Changing an antibody interface against an ANR family regulator

The target is an ANR family transcriptional regulator from Shewanella, possibly just one domain of it. The binder is an antibody Fv, numbered sequentially along each chain. All structures and binding effects here are computed, and none is measured.

Target sequence: MMKTKKKVESTEYIRTASHAAEQERTGNYGIATLLWGQARQLASSITNYDWADSRMAFCNVRQQRK

Starting design: VH: QVQLVQSGAEVKKPGSSVKVSCKASGGTIRYDSISWVRQAPGQGLEWMGWIMQLVDTTNYAQKFQGRVIITADESSNTAYMELNSLKSEDTAVYYCAKMGLVPDPGDPGGPTDALDIWGQGTMVTVSS VL: DIVLTQTPLSLPVSLGDQASISCRSSQSSLFSDGNSRFHWYLQKPGQSPKLLIYKASNRASGVPDRFSGSGSGTDFTLKISRVEAEDLGVYFCSQDSNANQITFGAGTKLELK

In silico complex, binder last:
């Protein structure tokens, strides 16, 4: 894990994104979509914003499948 | 769909505090971002802060830091805004509003990232 | 902090007119998805604000197609192709910072001549 000097990512993002990833891994795509949406709002870096946005979109599509 | 219903109007004296409630129905507030916005008579909109209950996180506008406390109670599905040390310039309508953090099913535009559902507002009058 | 400057502050119109409202931001969008977190709200007399346009150009659910939003960077415009009586009220622009601070413009009152 690399710590950049640009900006420290929020503790809240890290916790929320970790929870979202866990829900995604276990197939709980509805809950994962909600958690990725919250993580996206909490992100302080553009990279993490984009990552959470991509995972939210992925989980949203997956929750509408089986 | 989530609906937000706020507590009734209040009349307060300078130096006191007010606590406005915002009850959600049609969904749990656990996963919502709830903002508070006020509007003084004849004036524009002023964002005060938001809460995300799941991650126990608040974000306050700098103007209100130290005077505003935003909380939520999952068991009653209600968010609260408490404003302390009231002054006459705090006379305003106080709104709660939900941010659209996730896309609606089939929405090609993605999430709104905007305050897409608003409560009816609560008038708080601060007078001697 | 972002500062949003709306012009005009008052826009008198006749029904059927085209209307145009401008909002200028002190900062350009920093979000990489190509959309700013720039939005328009309408507050009709005696009502709560309602979302009208999100991310500069997307109409919210139920908003008629006579409303259109455009712009990028620091300059944003809301247009109404033919003003109807239900369109009267105060229009606010808003923008979020990267620190999730929300700023509103001062409002543009759309009113009959």
């Amino acid at each position: 894990m690399m710590k950049t000097k640009k900006k420290v990512e929020s503790t809240e993002y890290i916790r929320t994104a970790s929870h979202a990833a866990e829900q995604e891994r276990t197939g709980n795509y509805g809950i994962a979509t909600l958690l990725w949406g919250q993580a996206r709002q909490l992100a302080s870096s553009i990279t993490n914003y984009d990552w959470a946005d991509s995972r939210m979109a992925f989980c949203n599509v997956r929750q509408q499948r089986k | 769909q989530v609906q937000l219903v706020q507590s009734g109007a209040e009349v307060k004296k300078p130096g006191s505090s007010v606590k406005v409630s915002c009850k959600a129905s049609g969904g749990t507030i656990r996963y919502d971002s709830i903002s508070w916005v006020r509007q003084a008579p004849g004036q524009g909109l002023e964002w005060m802060g938001w809460i995300m209950q799941l991650v126990d996180t608040t974000n306050y506008a700098q103007k209100f830091q130290g005077r505003v406390i935003i909380t939520a109670d999952e068991s009653s599905n209600t968010a609260y805004m408490e404003l302390n040390s009231l002054k006459s310039e705090d006379t305003a309508v106080y709104y709660c509003a939900k941010m659209g953090l996730v896309p609606d099913p089939g929405d090609p535009g993605g999430p709104t990232d905007a305050l897409d559902i608003w409560g009816q507002g609560t008038m708080v009058t601060v007078s001697s | 902090d972002i500062v949003l400057t709306q012009t005009p502050l008052s826009l008198p119109v006749s029904l059927g007119d085209q209307a145009s409202i401008s909002c200028r931001s002190s900062q350009s969008s920093l979000f990489s998805d190509g959309n700013s977190r720039f939005h328009w709200y309408l507050q009709k007399p005696g009502q709560s604000p309602k979302l009208l346009i999100y991310k500069a150009s997307n109409r919210a659910s139920g908003v008629p197609d006579r409303f259109s939003g455009s712009g990028s960077g620091t300059d944003f415009t809301l247009k109404i192709s033919r003003v109807e009586a239900e369109d009267l009220g105060v229009y606010f622009c808003s923008q979020d910072s990267n620190a999730n601070q929300i700023t509103f413009g001062a409002g543009t009152k759309l009113e009959l001549k």

The site is mostly helical. At the start, the heavy chain covers target Leu34, Gln38, Gln41, Leu42 and Met56, and heavy Asp113 forms a salt bridge with target Arg40. The light chain reaches target Gln41, Tyr49 and Asp50. Each mutant is made from the running best and compared with it. Its changes come in pairs, so neither can take sole credit or blame.

For light Asp33Asn + light Asn98Val, binding to the target probably improves. Light position 33 gives up its hydrogen bond to target Tyr49, but heavy Asp113 picks one up. In CDR-L3, Asn98 had no stable contact, whereas valine rests against target loop residues Ser44 and Ser45, plausibly burying more surface. Both changes carry forward.

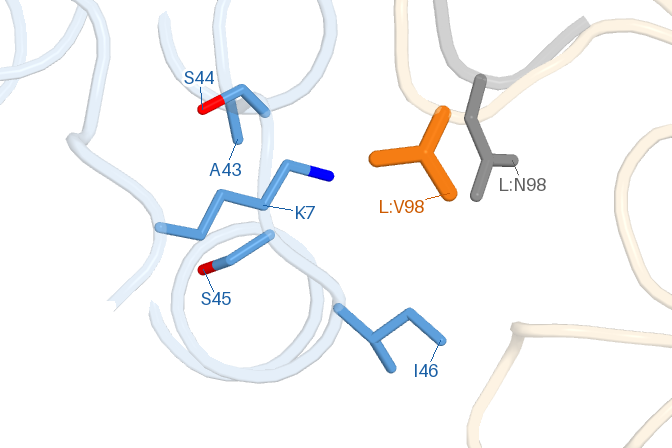
Light Asn98Val beside target Ser44, Ser45 and Ile46, with the old side chain gray, the new one orange and target residues blue. In every panel, a dashed line is a polar contact in that particular model; some don't hold up in repeat predictions, and the text doesn't count them.

With heavy Thr57Arg + heavy Val102Leu applied, binding is presumably reduced. In CDR-H2, position 57 trades contact with target Leu42 for a salt bridge to Glu12, while leucine at 102 meets target Leu34 as valine did. An exposed salt bridge may not repay lost hydrophobic contact. The pair is dropped.

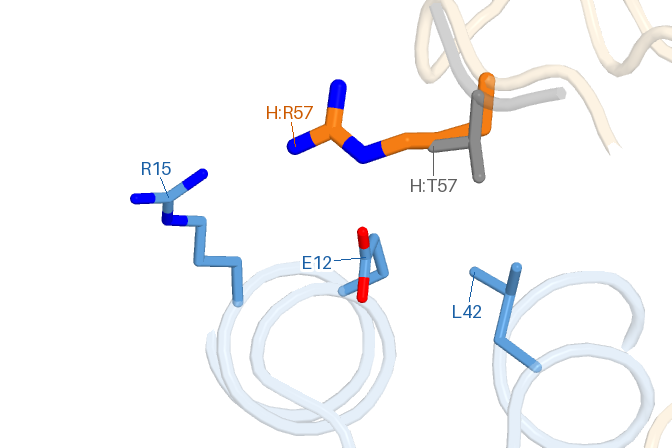
Heavy Thr57Arg with target Glu12, Arg15 and Leu42.

My read on heavy Tyr31Glu + heavy Met99Ser is a probable loss in predicted affinity. In CDR-H1, glutamate keeps tyrosine's contact with target Leu34 and backbone hydrogen bond to Gln38, but a charge may suit that leucine poorly. Serine loses methionine's faint contact with target Gln41, and heavy Pro103 and Pro111 also shed contacts.

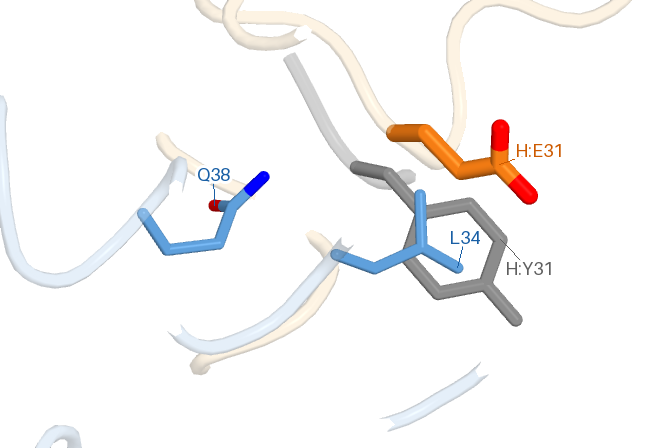
Heavy Tyr31Glu with target Leu34 and Gln38.

Computed scoring of heavy Tyr31Thr + heavy Pro103Ser places it below the running best. Threonine also preserves the contacts of position 31. In CDR-H3, however, proline lay against target Thr33, Met56 and Asn60, and serine only grazes Asn60. The ring likely supplies both nonpolar surface and loop stiffness.

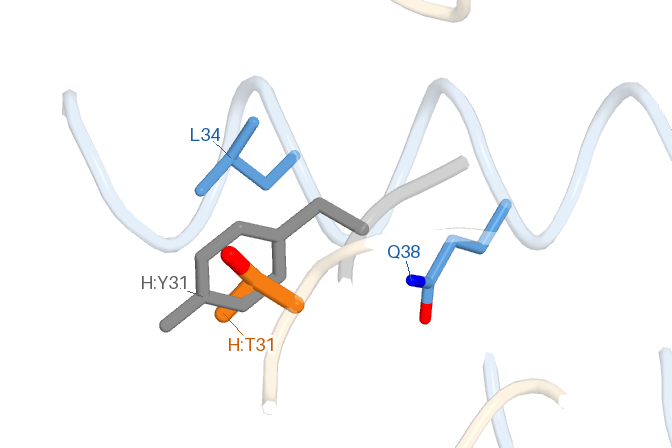
Heavy Tyr31Thr with target Leu34 and Gln38.

The heavy Pro105Leu + light Asn100His mutant looks like a wash in the prediction. Heavy 105 loses only glancing contacts. Light Asn100 bonded to the backbone of target Gln41; histidine instead bonds to the backbone of Arg40 and Ala43 and touches Gln41 and Tyr49. Heavy Asp113 loses its bond to Tyr49, perhaps offsetting the gains. Neither change is kept.

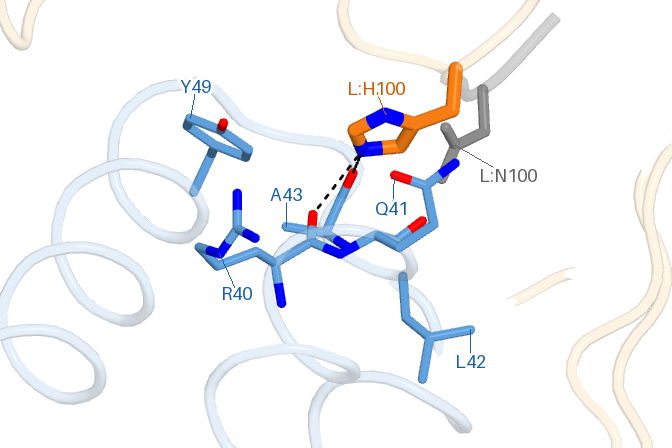
Light Asn100His with target Arg40, Gln41, Ala43 and Tyr49.

Per the model, light Arg37Glu + light Asn100Leu probably impairs recognition severely. No reliable bound arrangement emerges. In CDR-L1, Arg37 had hydrogen-bonded to target Gln41 and leaned on Tyr49, despite the like charge of target Arg40 nearby. Glutamate may lack the reach, and leucine's side chain cannot reproduce the hydrogen bonding of light Asn100.

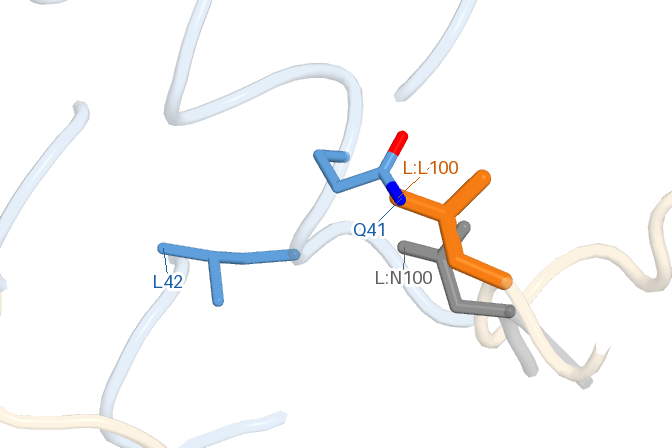
Light Asn100Leu, laid onto the earlier design's pose, with target Gln41 and Leu42.

For light Asp96Asn + light Gln101Arg, binding probably improves. Neither CDR-L3 position holds a steady target contact before or after. Yet light Ala99 gains a backbone-to-backbone hydrogen bond with target Ala43, and heavy Asp113 bonds to Gln41. The effect seems indirect, perhaps through loop shape or charge. Both changes join the running best.

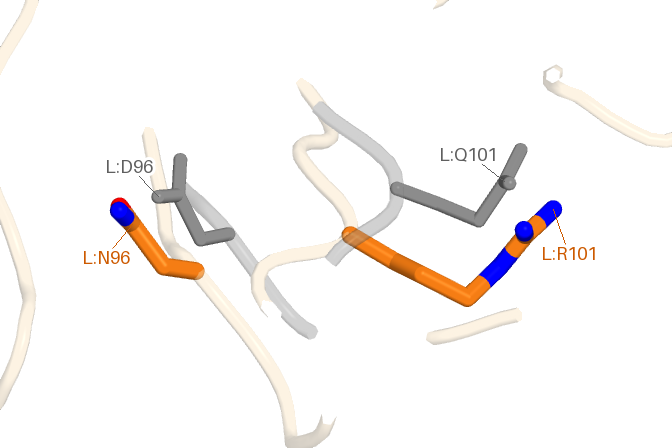
Light Asp96Asn and light Gln101Arg, with no target residue close enough to draw.

With heavy Val102Ala + light Asn100Gly applied, binding is presumably weakened. Alanine still reaches target Leu34, though with less surface. Glycine replaces asparagine's packing against target Gln41 with a backbone hydrogen bond, and heavy Asp113 loses its bond to that glutamine. Smaller side chains may leave a looser fit.

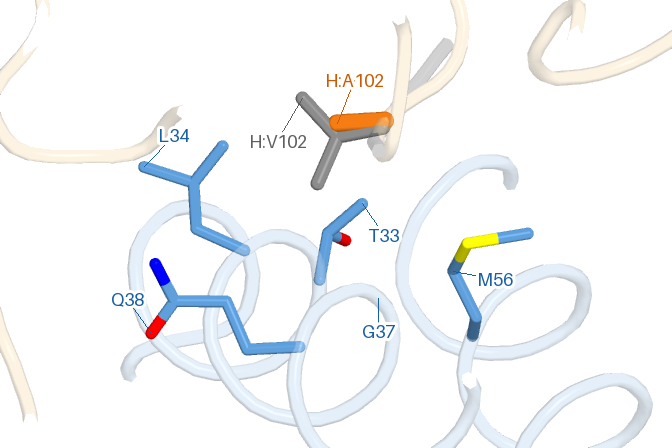
Heavy Val102Ala with target Thr33, Leu34, Gly37 and Met56.

I read heavy Leu54Glu + light Phe31Val as a likely drop in predicted affinity. Glutamate touches target Gln38 as leucine did, but is costlier to bury. Light Phe31 spanned target Ile46, Tyr49 and Asp50, while valine reaches only Tyr49. Several contacts elsewhere also disappear.

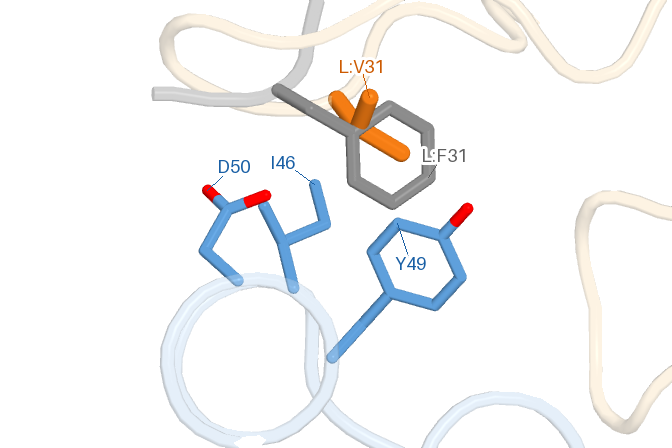
Light Phe31Val with target Ile46, Tyr49 and Asp50.

Computed scoring of heavy Leu101Asn + light Phe31Arg places it above the running best. Heavy 101 keeps its backbone bond to target Arg40 and its contact with Gln41, and the new amide adds a hydrogen bond to Gln41, a natural partner. Light 31 exchanges aromatic packing for a backbone bond to target Tyr49, while light Leu30 takes up contact with Ile46 and Tyr49. That compensation may make the ring dispensable. Both changes carry forward.

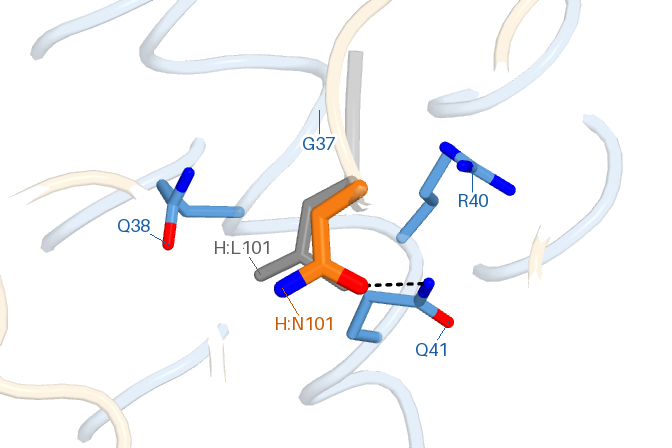
Heavy Leu101Asn with target Gly37, Gln38, Arg40 and Gln41.

The heavy Asp107Ser + light Arg31Glu mutant looks like a step backward in the prediction. Heavy 107 loses its backbone bond to target Asn60. Glutamate touches target Tyr49 without arginine's backbone bond, and its charge may be unwelcome near Asp50. Heavy Asn101 also loses its bond to Gln41.

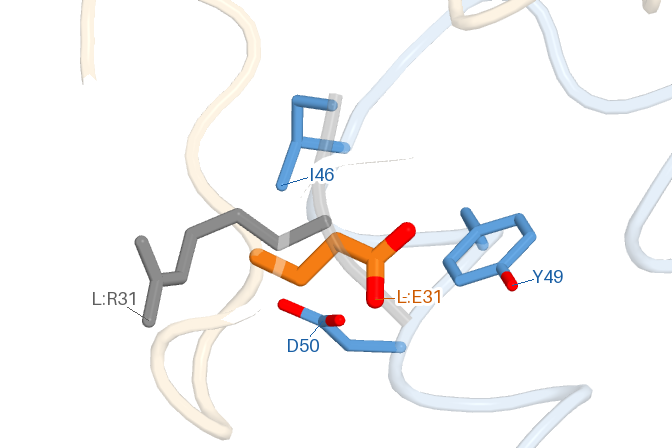
Light Arg31Glu with target Ile46, Tyr49 and Asp50, the old binder laid onto the new pose.

Per the model, heavy Val102Tyr + heavy Pro111Asp probably leaves recognition intact. Tyrosine retains the contact with target Leu34, and position 111 swaps packing against Met56 for a salt bridge to Arg40. Heavy Asn101 and Asp107 lose their bonds to Gln41 and Asn60, so gains and losses may cancel. The running best stands.

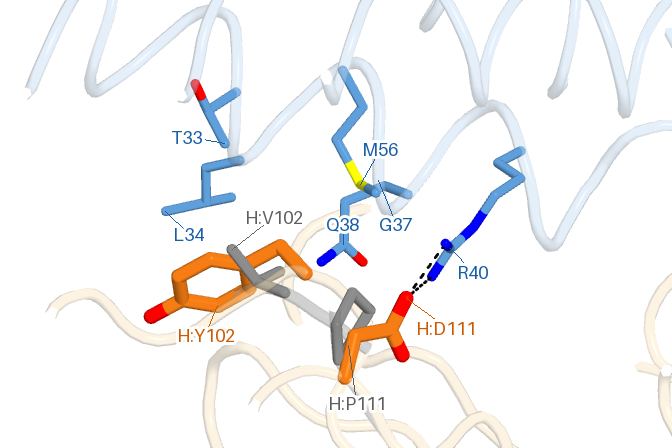
Heavy Val102Tyr and heavy Pro111Asp with target Leu34, Arg40 and Met56.

For heavy Gly106Ser + light Gly34Ser, binding probably deteriorates. Heavy 106 loses its backbone bond to target Asn60, while light 34 has no lasting contact in either form. Glycine allows backbone angles that serine disfavors, so either loop may be strained.

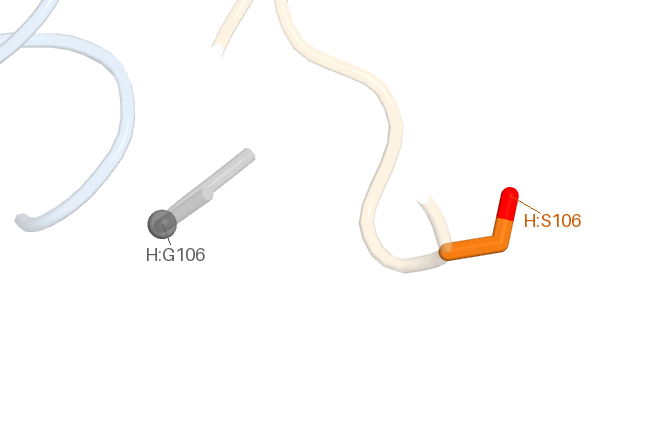
Heavy Gly106Ser, the old binder laid onto the new pose, with no target residue close enough to draw.

With heavy Asp107Thr + light Arg37Trp applied, binding is presumably much reduced. Heavy 107 again releases target Asn60. Tryptophan lies against target Arg40, Gln41 and Tyr49 but lacks arginine's hydrogen bonds to the latter two. Bulk appears a poor substitute for those bonds.

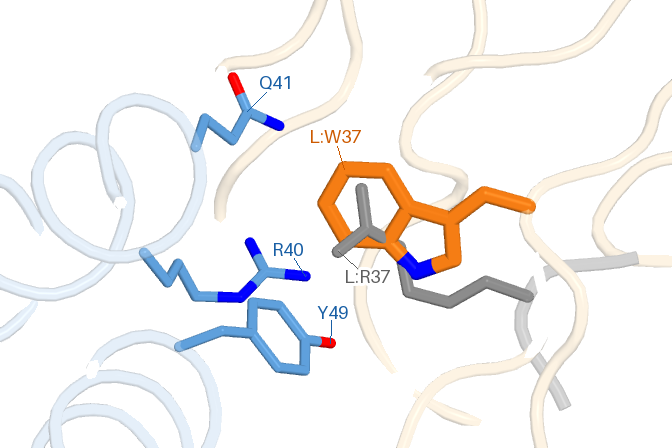
Light Arg37Trp with target Arg40, Gln41 and Tyr49.

My read on heavy Met52Val + light Ala99Val is a large predicted loss in affinity. Flexible methionine stretched across target Gln38, Gln41 and Leu42, whereas valine reaches only Leu42. Light 99 loses its backbone bond to target Ala43, possibly because a branched side chain hinders close approach.

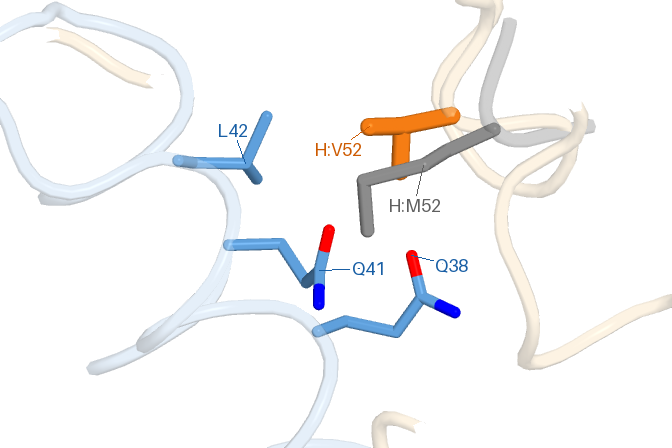
Heavy Met52Val with target Gln38, Gln41 and Leu42.

Computed scoring of heavy Asn101Ser + heavy Asp107Thr places it below the running best. Serine keeps the backbone bond to target Arg40 but seems too short to engage Gln41, and the Asn60 bond is lost again. Asp107Thr also accompanied light Arg37Trp, so the steeper fall there points toward the tryptophan.

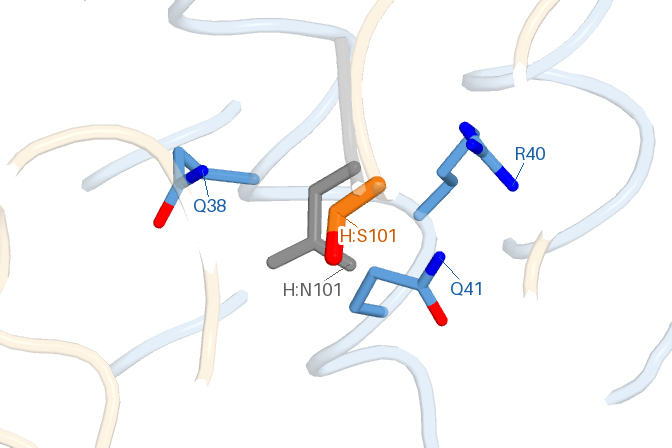
Heavy Asn101Ser with target Gln38, Arg40 and Gln41.

The heavy Asn101Tyr + light Arg37Ser mutant looks like a long step backward in the prediction. The binder shifts on the target, and both positions lose their steady contacts, including their bonds to target Gln41. Tyrosine may be too large for its slot, and serine too short to stand in for arginine.

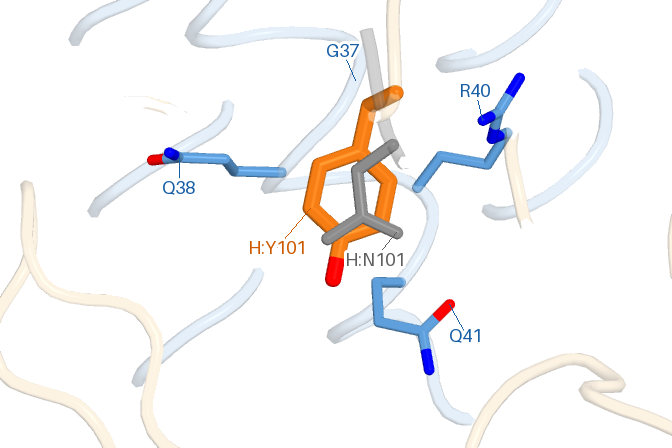
Heavy Asn101Tyr with target Gly37, Gln38, Arg40 and Gln41.

The best design overall combines heavy Leu101Asn with light Phe31Arg + Asp33Asn + Asp96Asn + Asn98Val + Gln101Arg. It is predicted to bind far better than the start, with a confidently modelled interface.

Final design: VH: QVQLVQSGAEVKKPGSSVKVSCKASGGTIRYDSISWVRQAPGQGLEWMGWIMQLVDTTNYAQKFQGRVIITADESSNTAYMELNSLKSEDTAVYYCAKMGNVPDPGDPGGPTDALDIWGQGTMVTVSS VL: DIVLTQTPLSLPVSLGDQASISCRSSQSSLRSNGNSRFHWYLQKPGQSPKLLIYKASNRASGVPDRFSGSGSGTDFTLKISRVEAEDLGVYFCSQNSVANRITFGAGTKLELK

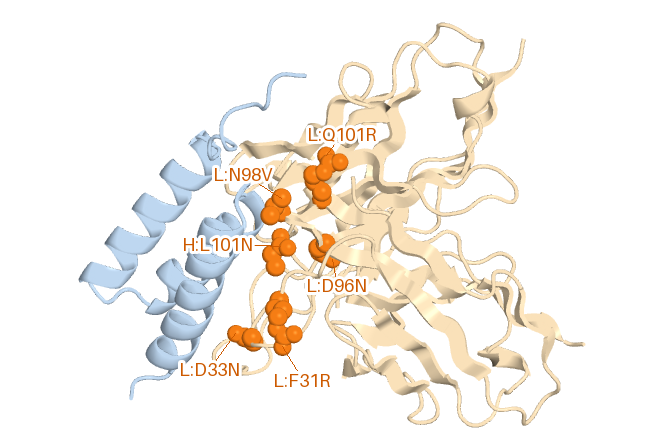
The whole final complex, with the target pale blue, the binder pale orange and the side chains that differ from the start as orange spheres.

For this target, the predictions favor a polar center around Arg40 and Gln41, served by a compact amide at heavy 101, an acid at heavy 113 and a long hydrogen-bond donor, arginine, at light 37. Around it they favor nonpolar cover: heavy Met52 across target Gln38 and Leu42, heavy Tyr31 and Val102 at Leu34, heavy Pro103 at Met56, and light Leu30 and Val98 at Ile46. They also favor keeping the backbone bonds from light Ala99 to target Ala43, light Arg31 to Tyr49, and heavy Gly106 and Asp107 to Asn60.

With the caution that every change had a partner, the predictions argue against replacing light Arg37, shortening heavy Met52, enlarging light Ala99, putting serine or tyrosine at heavy 101, and placing acids at heavy 31, heavy 54 or light 31. A new salt bridge is not enough to expect a gain when other contacts are lost to make it.